# Designed Helices Against an FHA Domain: Substitutions Across the Interface

Target, an FHA domain-containing protein from unclassified Variovorax: MKRSLLRLDEGLSRLIVFSGAHALLGRDGVCDVVVSDTSVSRQHACIEMPDDAPAAIRDLHSLNGVFVNERLVDERQALQHLDVLKIGKTRFRFFEVESYRDSDLMISSS

Starting binder, an 83-residue minibinder: MSKKEEDVLEMLREIVKDFNELLEELVIRAYEEGIEVDEELFEKIRKLMEKIMEKVFKALMKKFGLSEEERERVMKRLKEELQ

In silico complex, binder last:
Amino acid sequence: MKRSLLRLDEGLSRLIVFSGAHALLGRDGVCDVVVSDTSVSRQHACIEMPDDAPAAIRDLHSLNGVFVNERLVDERQALQHLDVLKIGKTRFRFFEVESYRDSDLMISSS
Amino acid sequence: MSKKEEDVLEMLREIVKDFNELLEELVIRAYEEGIEVDEELFEKIRKLMEKIMEKVFKALMKKFGLSEEERERVMKRLKEELQ
Repeated sequence: MKRSLLRLDEGLSRLIVFSGAHALLGRDGVCDVVVSDTSVSRQHACIEMPDDAPAAIRDLHSLNGVFVNERLVDERQALQHLDVLKIGKTRFRFFEVESYRDSDLMISSS
Repeated sequence: MSKKEEDVLEMLREIVKDFNELLEELVIRAYEEGIEVDEELFEKIRKLMEKIMEKVFKALMKKFGLSEEERERVMKRLKEELQ
């Protein structure tokens, strides 16, 4: 599984492509996705991205909450392709694709 | 801000929205083909679109006869809204 975010609220959108199993979102510079919005907690949310299971977003006891498709997350919410995430004033589009290659099909035919 | 400046500002907002829809569609279409979008390539495309968009902004503001001061006000307001 390959996952990415398209960040929607700073002029022209920016793409963030994930390579790890977790991504920390927040205002703190140590986060994987740094959001400089004062309504965002220092360590606001974590996206879990396992290879073999659905991705999910977890609210890390943020002050203003985590939203998925305009709905407040109660601690943890599974993510689907094209879901819209919101922390503070910043929104993201979530993308997910299976890491499928034609070489795997060619290999399987042997 | 004058009515003219507000009308131009609205046109600029729509142009930004249109460019963002193109960027999102690029990612959606790549995913439909099973292609992971490279961050570096995306950023190059984004920067190119930004340059084109800025040229369209200049042409539009010139077409409507905005003064230097009016252009600065419109651009300042747009930049504030995009943050």

## The site and the starting interface

The binder covers one face of the target, built from strand residues K2, S4, L6, R14, L15, V17, L82, R93, F95 and V97, with H81 and the G11–S13 stretch in loops. Much of this face is greasy, but it also offers positive charges at K2, R14 and R93 and exposed backbone along the loop.

Three binder helices meet it. On helix 1, N20 hydrogen-bonds to S13 and to the backbone of G11 and S13, E24 forms a salt bridge with R93, and V27, I28 and Y31 lie against F95. In the next loop, E36 and V37 touch K2 and L15. On helix 2, E39, F42, E43 and R46 run along V17, L6, L15 and R14, while E50 and M53 reach L12. Helix 3 adds L82, beside G11.

Every structure and ranking here is a computer model's estimate, and none has been tested at the bench. The starting binder is the first reference; a variant replaces it only when it ranks higher.

## Helix 2 and the G11–S13 loop

The first variant carries E39M/R46M/L82M. It is a poorer predicted binder, so the reference stands. E39 and R46 both hydrogen-bond to target backbone, at V17 and at L12 and S13. M39 and M46 keep only greasy contacts, with L15 and V17 and with L12, while M82 shifts from G11 to L12. Methionine cannot replace those side-chain hydrogen bonds, which probably contributes.

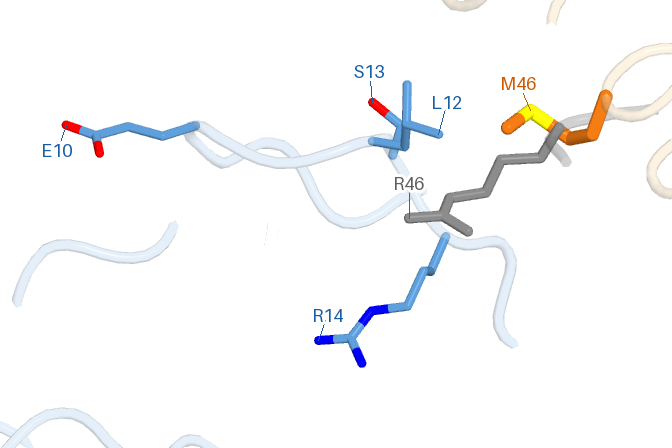
Close-up of R46M near target residues E10, L12, S13 and R14, with the old side chain gray, the new one orange and the target blue. Each close-up shows one of several predicted models, with close polar atoms joined by dashes; the text goes by what most predictions agree on, which may be fewer bonds.

V16S/E50G/L82V is tested on the same reference. The calculation disfavors this combination too, and it is set aside. V16 only grazes G11 and L12, and S16 loses even that. G50 nearly loses the L12 contact that E50 makes, and V82 sits loosely by D9, E10 and G11. Smaller side chains likely leave this edge less well covered.

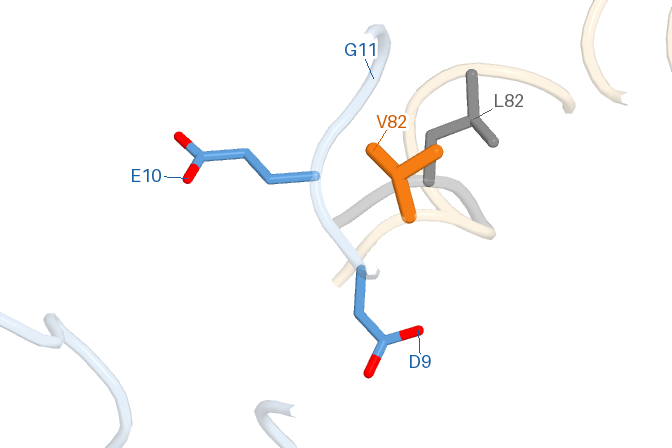
Close-up of L82V near target residues D9, E10 and G11.

The variant R46Q/E50L ranks about level with the reference, which is retained. Q46 still packs against L12 and hydrogen-bonds to the S13 backbone, though it gives up the L12 backbone bond and the contact with R14. L50 keeps E50's place on L12. Elsewhere, binder L82 gains L12 while L23 and M53 lose it, an exchange that may explain the near tie.

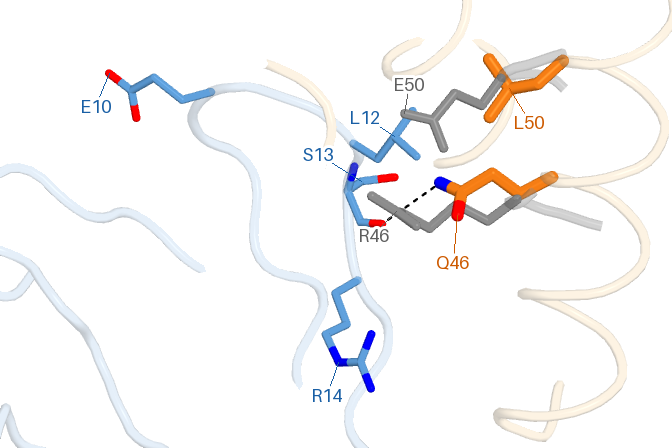
Close-up of R46Q and E50L near target residues E10, L12, S13 and R14.

## Position 31, the K2 loop and the F95 surface

Y31F/E36D/E43M/M49Q changes both helices and the loop between them. It is a better predicted binder and becomes the reference. F31 stays on H81, F95 and V97 but loses Y31's hydrogen bond to S4 and its contact with E96. D36 gains a salt bridge with K2, whereas M43 abandons E43's salt bridge with R14. Q49 loses a marginal touch on L12. The whole pose also shifts, bringing E24 onto L8 and the backbone of V37 into a hydrogen bond with K2. The added contacts with K2 may offset the losses, but the four substitutions cannot be separated.

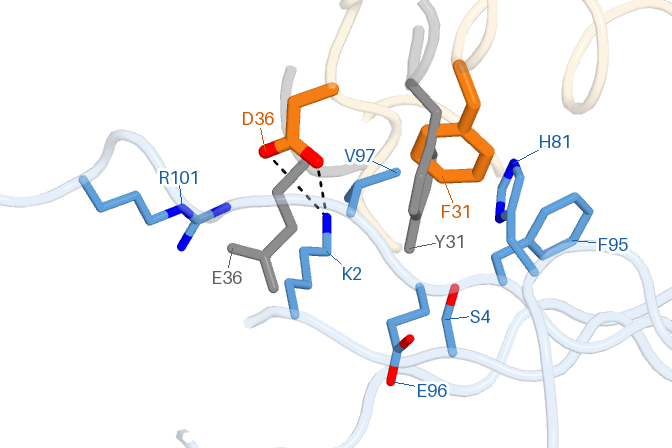
Close-up of Y31F and E36D near target residues K2, S4, H81, F95, E96, V97 and R101.

On this new reference, F31K/E39Q/R46Q/M53L is strongly disfavored by the calculation and is not carried forward. In the reference, F31 covers H81, F95 and V97, E39 bonds to the V17 backbone, R46 bonds to the S13 backbone, and M53 skims L12. The variant has no reliably placed interface, so its new contacts cannot be read. A charged lysine probably suits the greasy surface around F95 poorly, although three other changes accompany it.

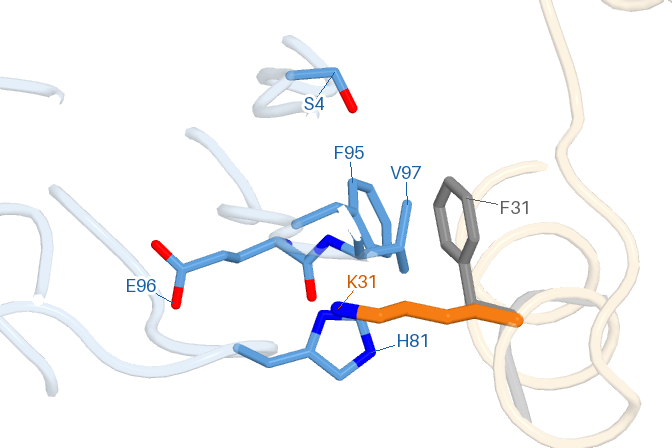
Close-up of F31K, laid onto the earlier design's pose, near target residues S4, H81, F95, E96 and V97.

I28V/F31L stays within helix 1. The pair makes a poorer predicted binder, and the reference is unchanged. V28 keeps I28's contacts with the target's L82 and F95. L31 still lies on F95 and V97 but no longer reaches H81. Leucine is smaller than phenylalanine and has no aromatic ring, so it may cover this patch less fully.

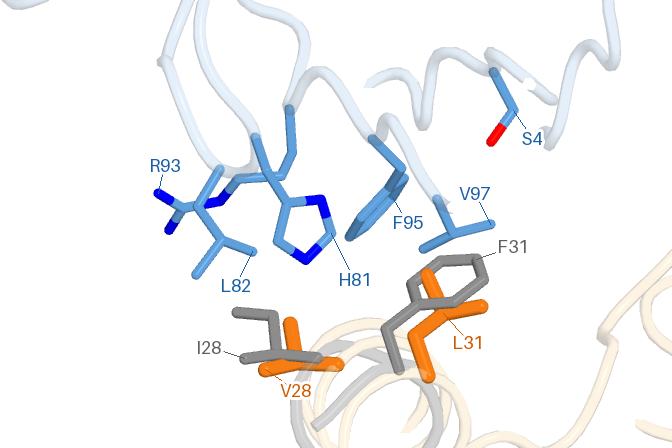
Close-up of F31L and I28V near target residues S4, H81, L82, R93, F95 and V97.

## Position 20 and the neighboring contacts

N20Y/E39F places an aromatic residue at each of two hydrogen-bonding positions. It ranks far below the reference, which remains in place. N20 bonds to the backbone of G11 and S13, and E39 to that of V17. The model finds no dependable pose for the variant. Both replacements are bulkier, and phenylalanine at 39 has no side-chain hydrogen bond to offer, so lost polar contacts are a plausible cause.

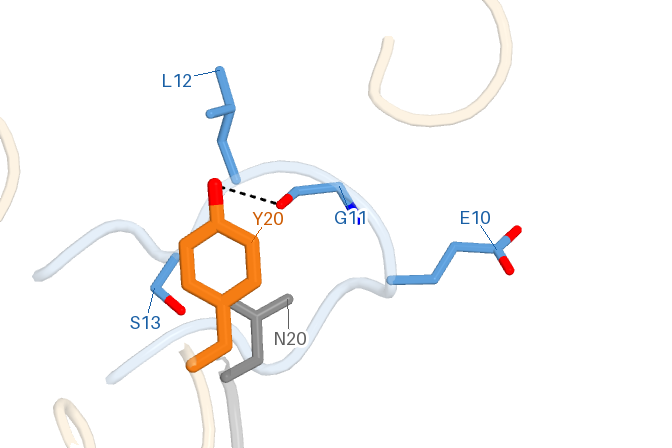
Close-up of N20Y near target residues E10, G11, L12 and S13.

N20F/F31Y/V37S is also a much poorer predicted binder and is dropped. It replaces N20, returns position 31 to the starting tyrosine, and changes the residue whose backbone bonds to K2. Again the interface cannot be placed with confidence. F20 cannot make asparagine's side-chain hydrogen bonds, a likely handicap, but the separate effects of Y31 and S37 stay unknown.

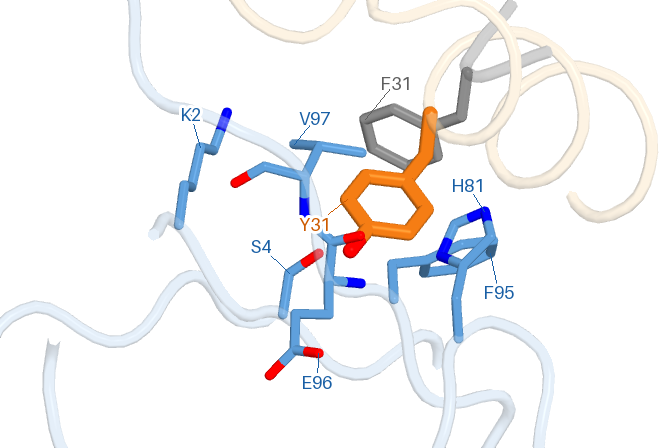
Close-up of F31Y, laid onto the earlier design's pose, near target residues K2, S4, H81, F95, E96 and V97.

With F31L/F42Y/E50D, the calculation returns a large drop, and the reference holds. L31 again loses H81 while keeping F95 and V97. Y42 preserves F42's packing on L6, S13, R14 and L15 and even adds a hydrogen bond to S13. D50, with a shorter side chain than E50, loses L12. Those two lost contacts may contribute, but they do not clearly account for so large a fall.

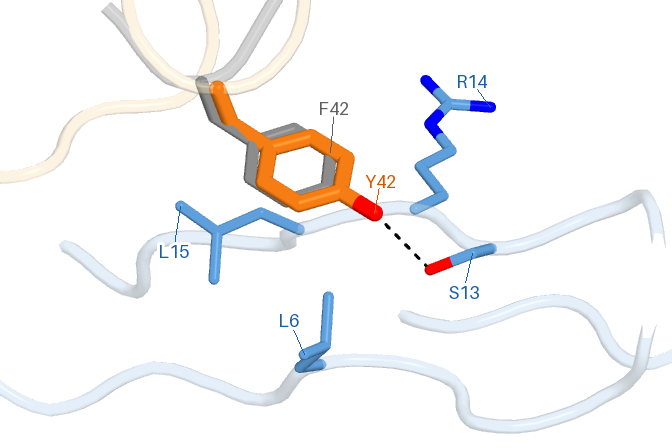
Close-up of F42Y near target residues L6, S13, R14 and L15.

## Helix 2 beside S13 and L15

F19T/R46Q is favored by the calculation and becomes the reference. Neither F19 nor T19 steadily touches the target. Q46 keeps R46's contact with L12 and its hydrogen bond to the S13 backbone, and binder L82 gains L12. Replacing arginine also removes a positive charge close to R14, so reduced repulsion is a reasonable explanation, though F19T could contribute in ways the contacts do not show.

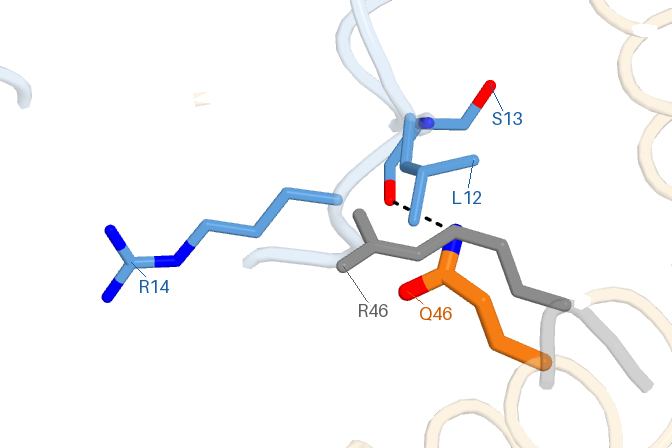
Close-up of R46Q near target residues L12, S13 and R14.

I15V/E39Q/M53L, built on that design, is a better predicted binder in turn and takes over as the reference. Position 15 has no steady target contact before or after. Q39 exchanges E39's hydrogen bond to the V17 backbone, and its packing there, for a hydrogen bond to the L15 backbone. L53 lightly touches L12, while L82 loses it. Glutamine can keep a polar link here without a charge, but the contacts do not show which substitution brings the gain.

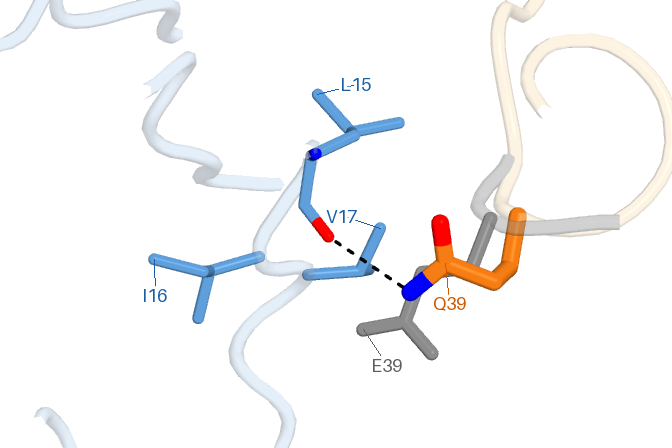
Close-up of E39Q near target residues L15, I16 and V17.

Q39M/Q46H revisits two of these positions. The result is far poorer in the ranking, and the reference persists. M39 packs against L15 but loses Q39's hydrogen bond to its backbone. H46 touches L12 but loses Q46's bond to the S13 backbone, and F42 no longer contacts S13. The loss of both polar links probably matters, with neither change isolated.

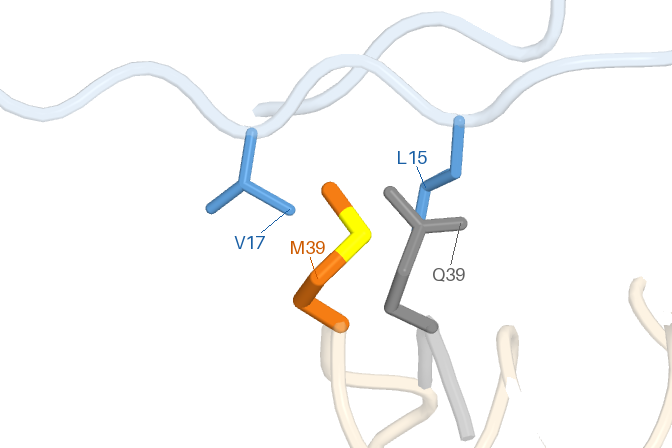
Close-up of Q39M near target residues L15 and V17.

## From L6 to the helix 3 edge

L23M/Q39F/Q49H/E81V spreads across all three helices. It is a far poorer predicted binder and is discarded. In the reference, L23 packs on L6, Q39 bonds to the L15 backbone, and Q49 and E81 only graze L12 and G11. No trustworthy pose emerges for the variant. Phenylalanine cannot supply glutamine's side-chain hydrogen bond, which may be part of the problem.

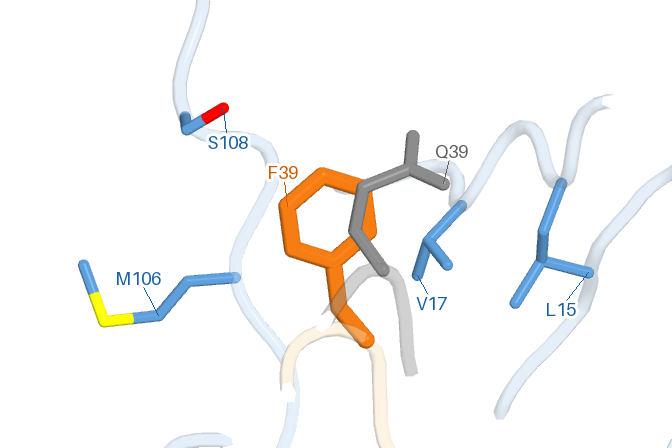
Close-up of Q39F near target residues L15, V17, M106 and S108.

F42L/Q49T/E81F is heavily disfavored as well, leaving the reference intact. F42 spans L6, S13, R14 and L15, while Q49 and E81 make only marginal contacts. The model cannot settle the variant's interface. Leucine's smaller, non-aromatic side chain may fill this central area less well, but its effect is not separated from the other two.

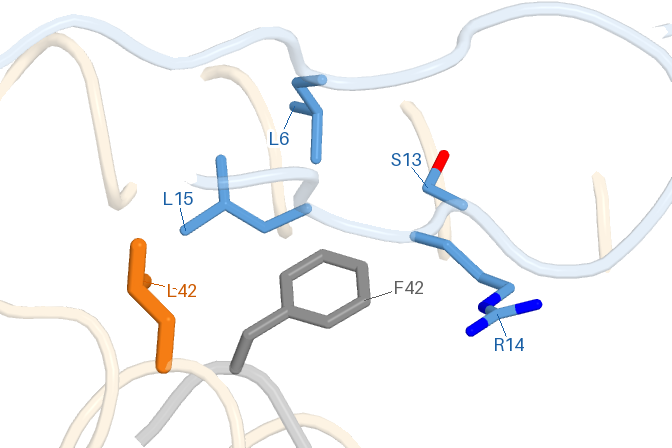
Close-up of F42L near target residues L6, S13, R14 and L15.

F31W/E81V ranks far lower than the reference and is not kept. W31 retains H81, F95 and V97 and adds S4. V81 moves its slight contact from G11 to E10, and E24 loses L8. Tryptophan's extra bulk may be poorly accommodated, but the contacts alone do not explain the size of the loss.

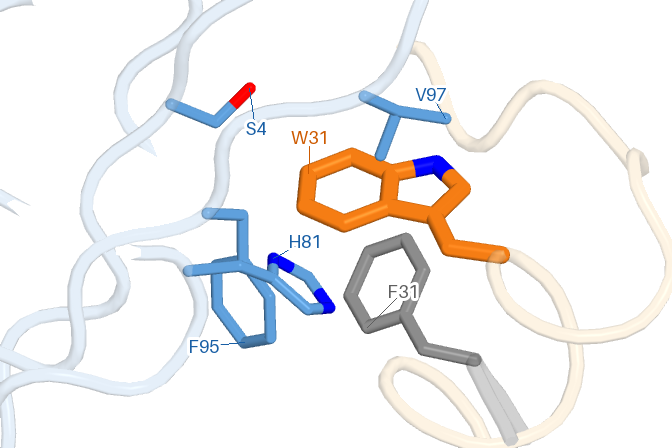
Close-up of F31W near target residues S4, H81, F95 and V97.

E24Y/V37T/Q49M/L53R is another much poorer predicted binder, and the reference is unchanged. E24 packs on L6 and L8 and pairs with R93, V37 bonds to K2 through its backbone, and Q49 and L53 lie at the fringe of L12. The variant yields no confident arrangement. Tyrosine lacks the negative charge that pairs with R93, a likely cost among four simultaneous changes.

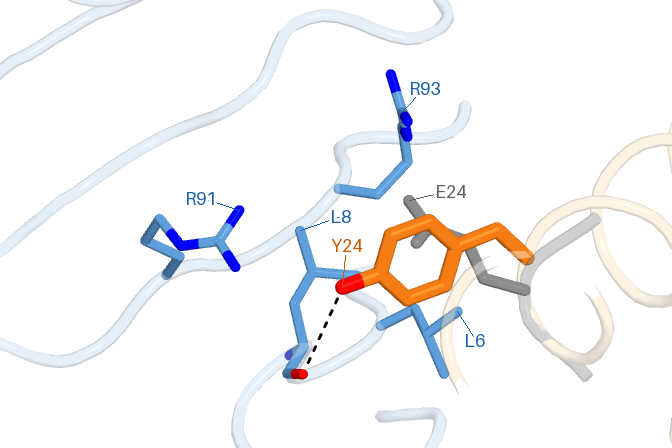
Close-up of E24Y near target residues L6, L8, R91 and R93.

## The complete design

The best-ranked design is the one reached with I15V/E39Q/M53L. Compared with the starting binder, it carries I15V/F19T/Y31F/E36D/E39Q/E43M/R46Q/M49Q/M53L and is a far better predicted binder, with a confidently modelled interface.

Final binder: MSKKEEDVLEMLREVVKDTNELLEELVIRAFEEGIDVDQELFMKIQKLQEKILEKVFKALMKKFGLSEEERERVMKRLKEELQ

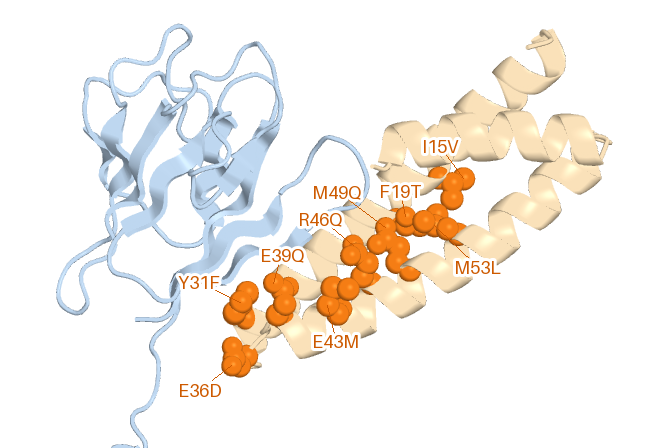
The whole final complex, with the target pale blue, the binder pale orange and the side chains that differ from the start shown as orange spheres.

## What this target wants from a binder

The predictions favor a greasy core framed by well-placed polar groups. At position 31, facing H81, F95 and V97, phenylalanine is the preferred choice. Lysine, leucine, tryptophan and a return to tyrosine all appear in lower-ranked variants, though always with other changes. Position 42, against L6 and L15, also favors phenylalanine; tyrosine and leucine accompany large losses.

Along the target's backbone, the best design uses side chains that can hydrogen-bond: asparagine at 20, and glutamine at 39 and 46. Methionine or phenylalanine at 39, methionine or histidine at 46, and aromatics at 20 all occur in poorer variants. Glutamine at 39 or 46 is no guarantee, since both also appear in the failed combination with F31K.

Charge is best matched to its surroundings. The best design keeps E24 opposite R93 and places D36 opposite K2, and it avoids a positive residue at 46 near R14. The salt bridge between E43 and R14 appears dispensable, because the design that loses it ranks higher overall.

Around L12 and G11 the guidance is weaker. Leucine at 82 is retained after methionine and valine appear in poorer combinations, and changes at 49, 53 and 81 are never tested alone. What to avoid, as far as these predictions show, is charge against the F95 surface, greasy replacements for hydrogen-bonding residues, and the assumption that an added contact means a better binder.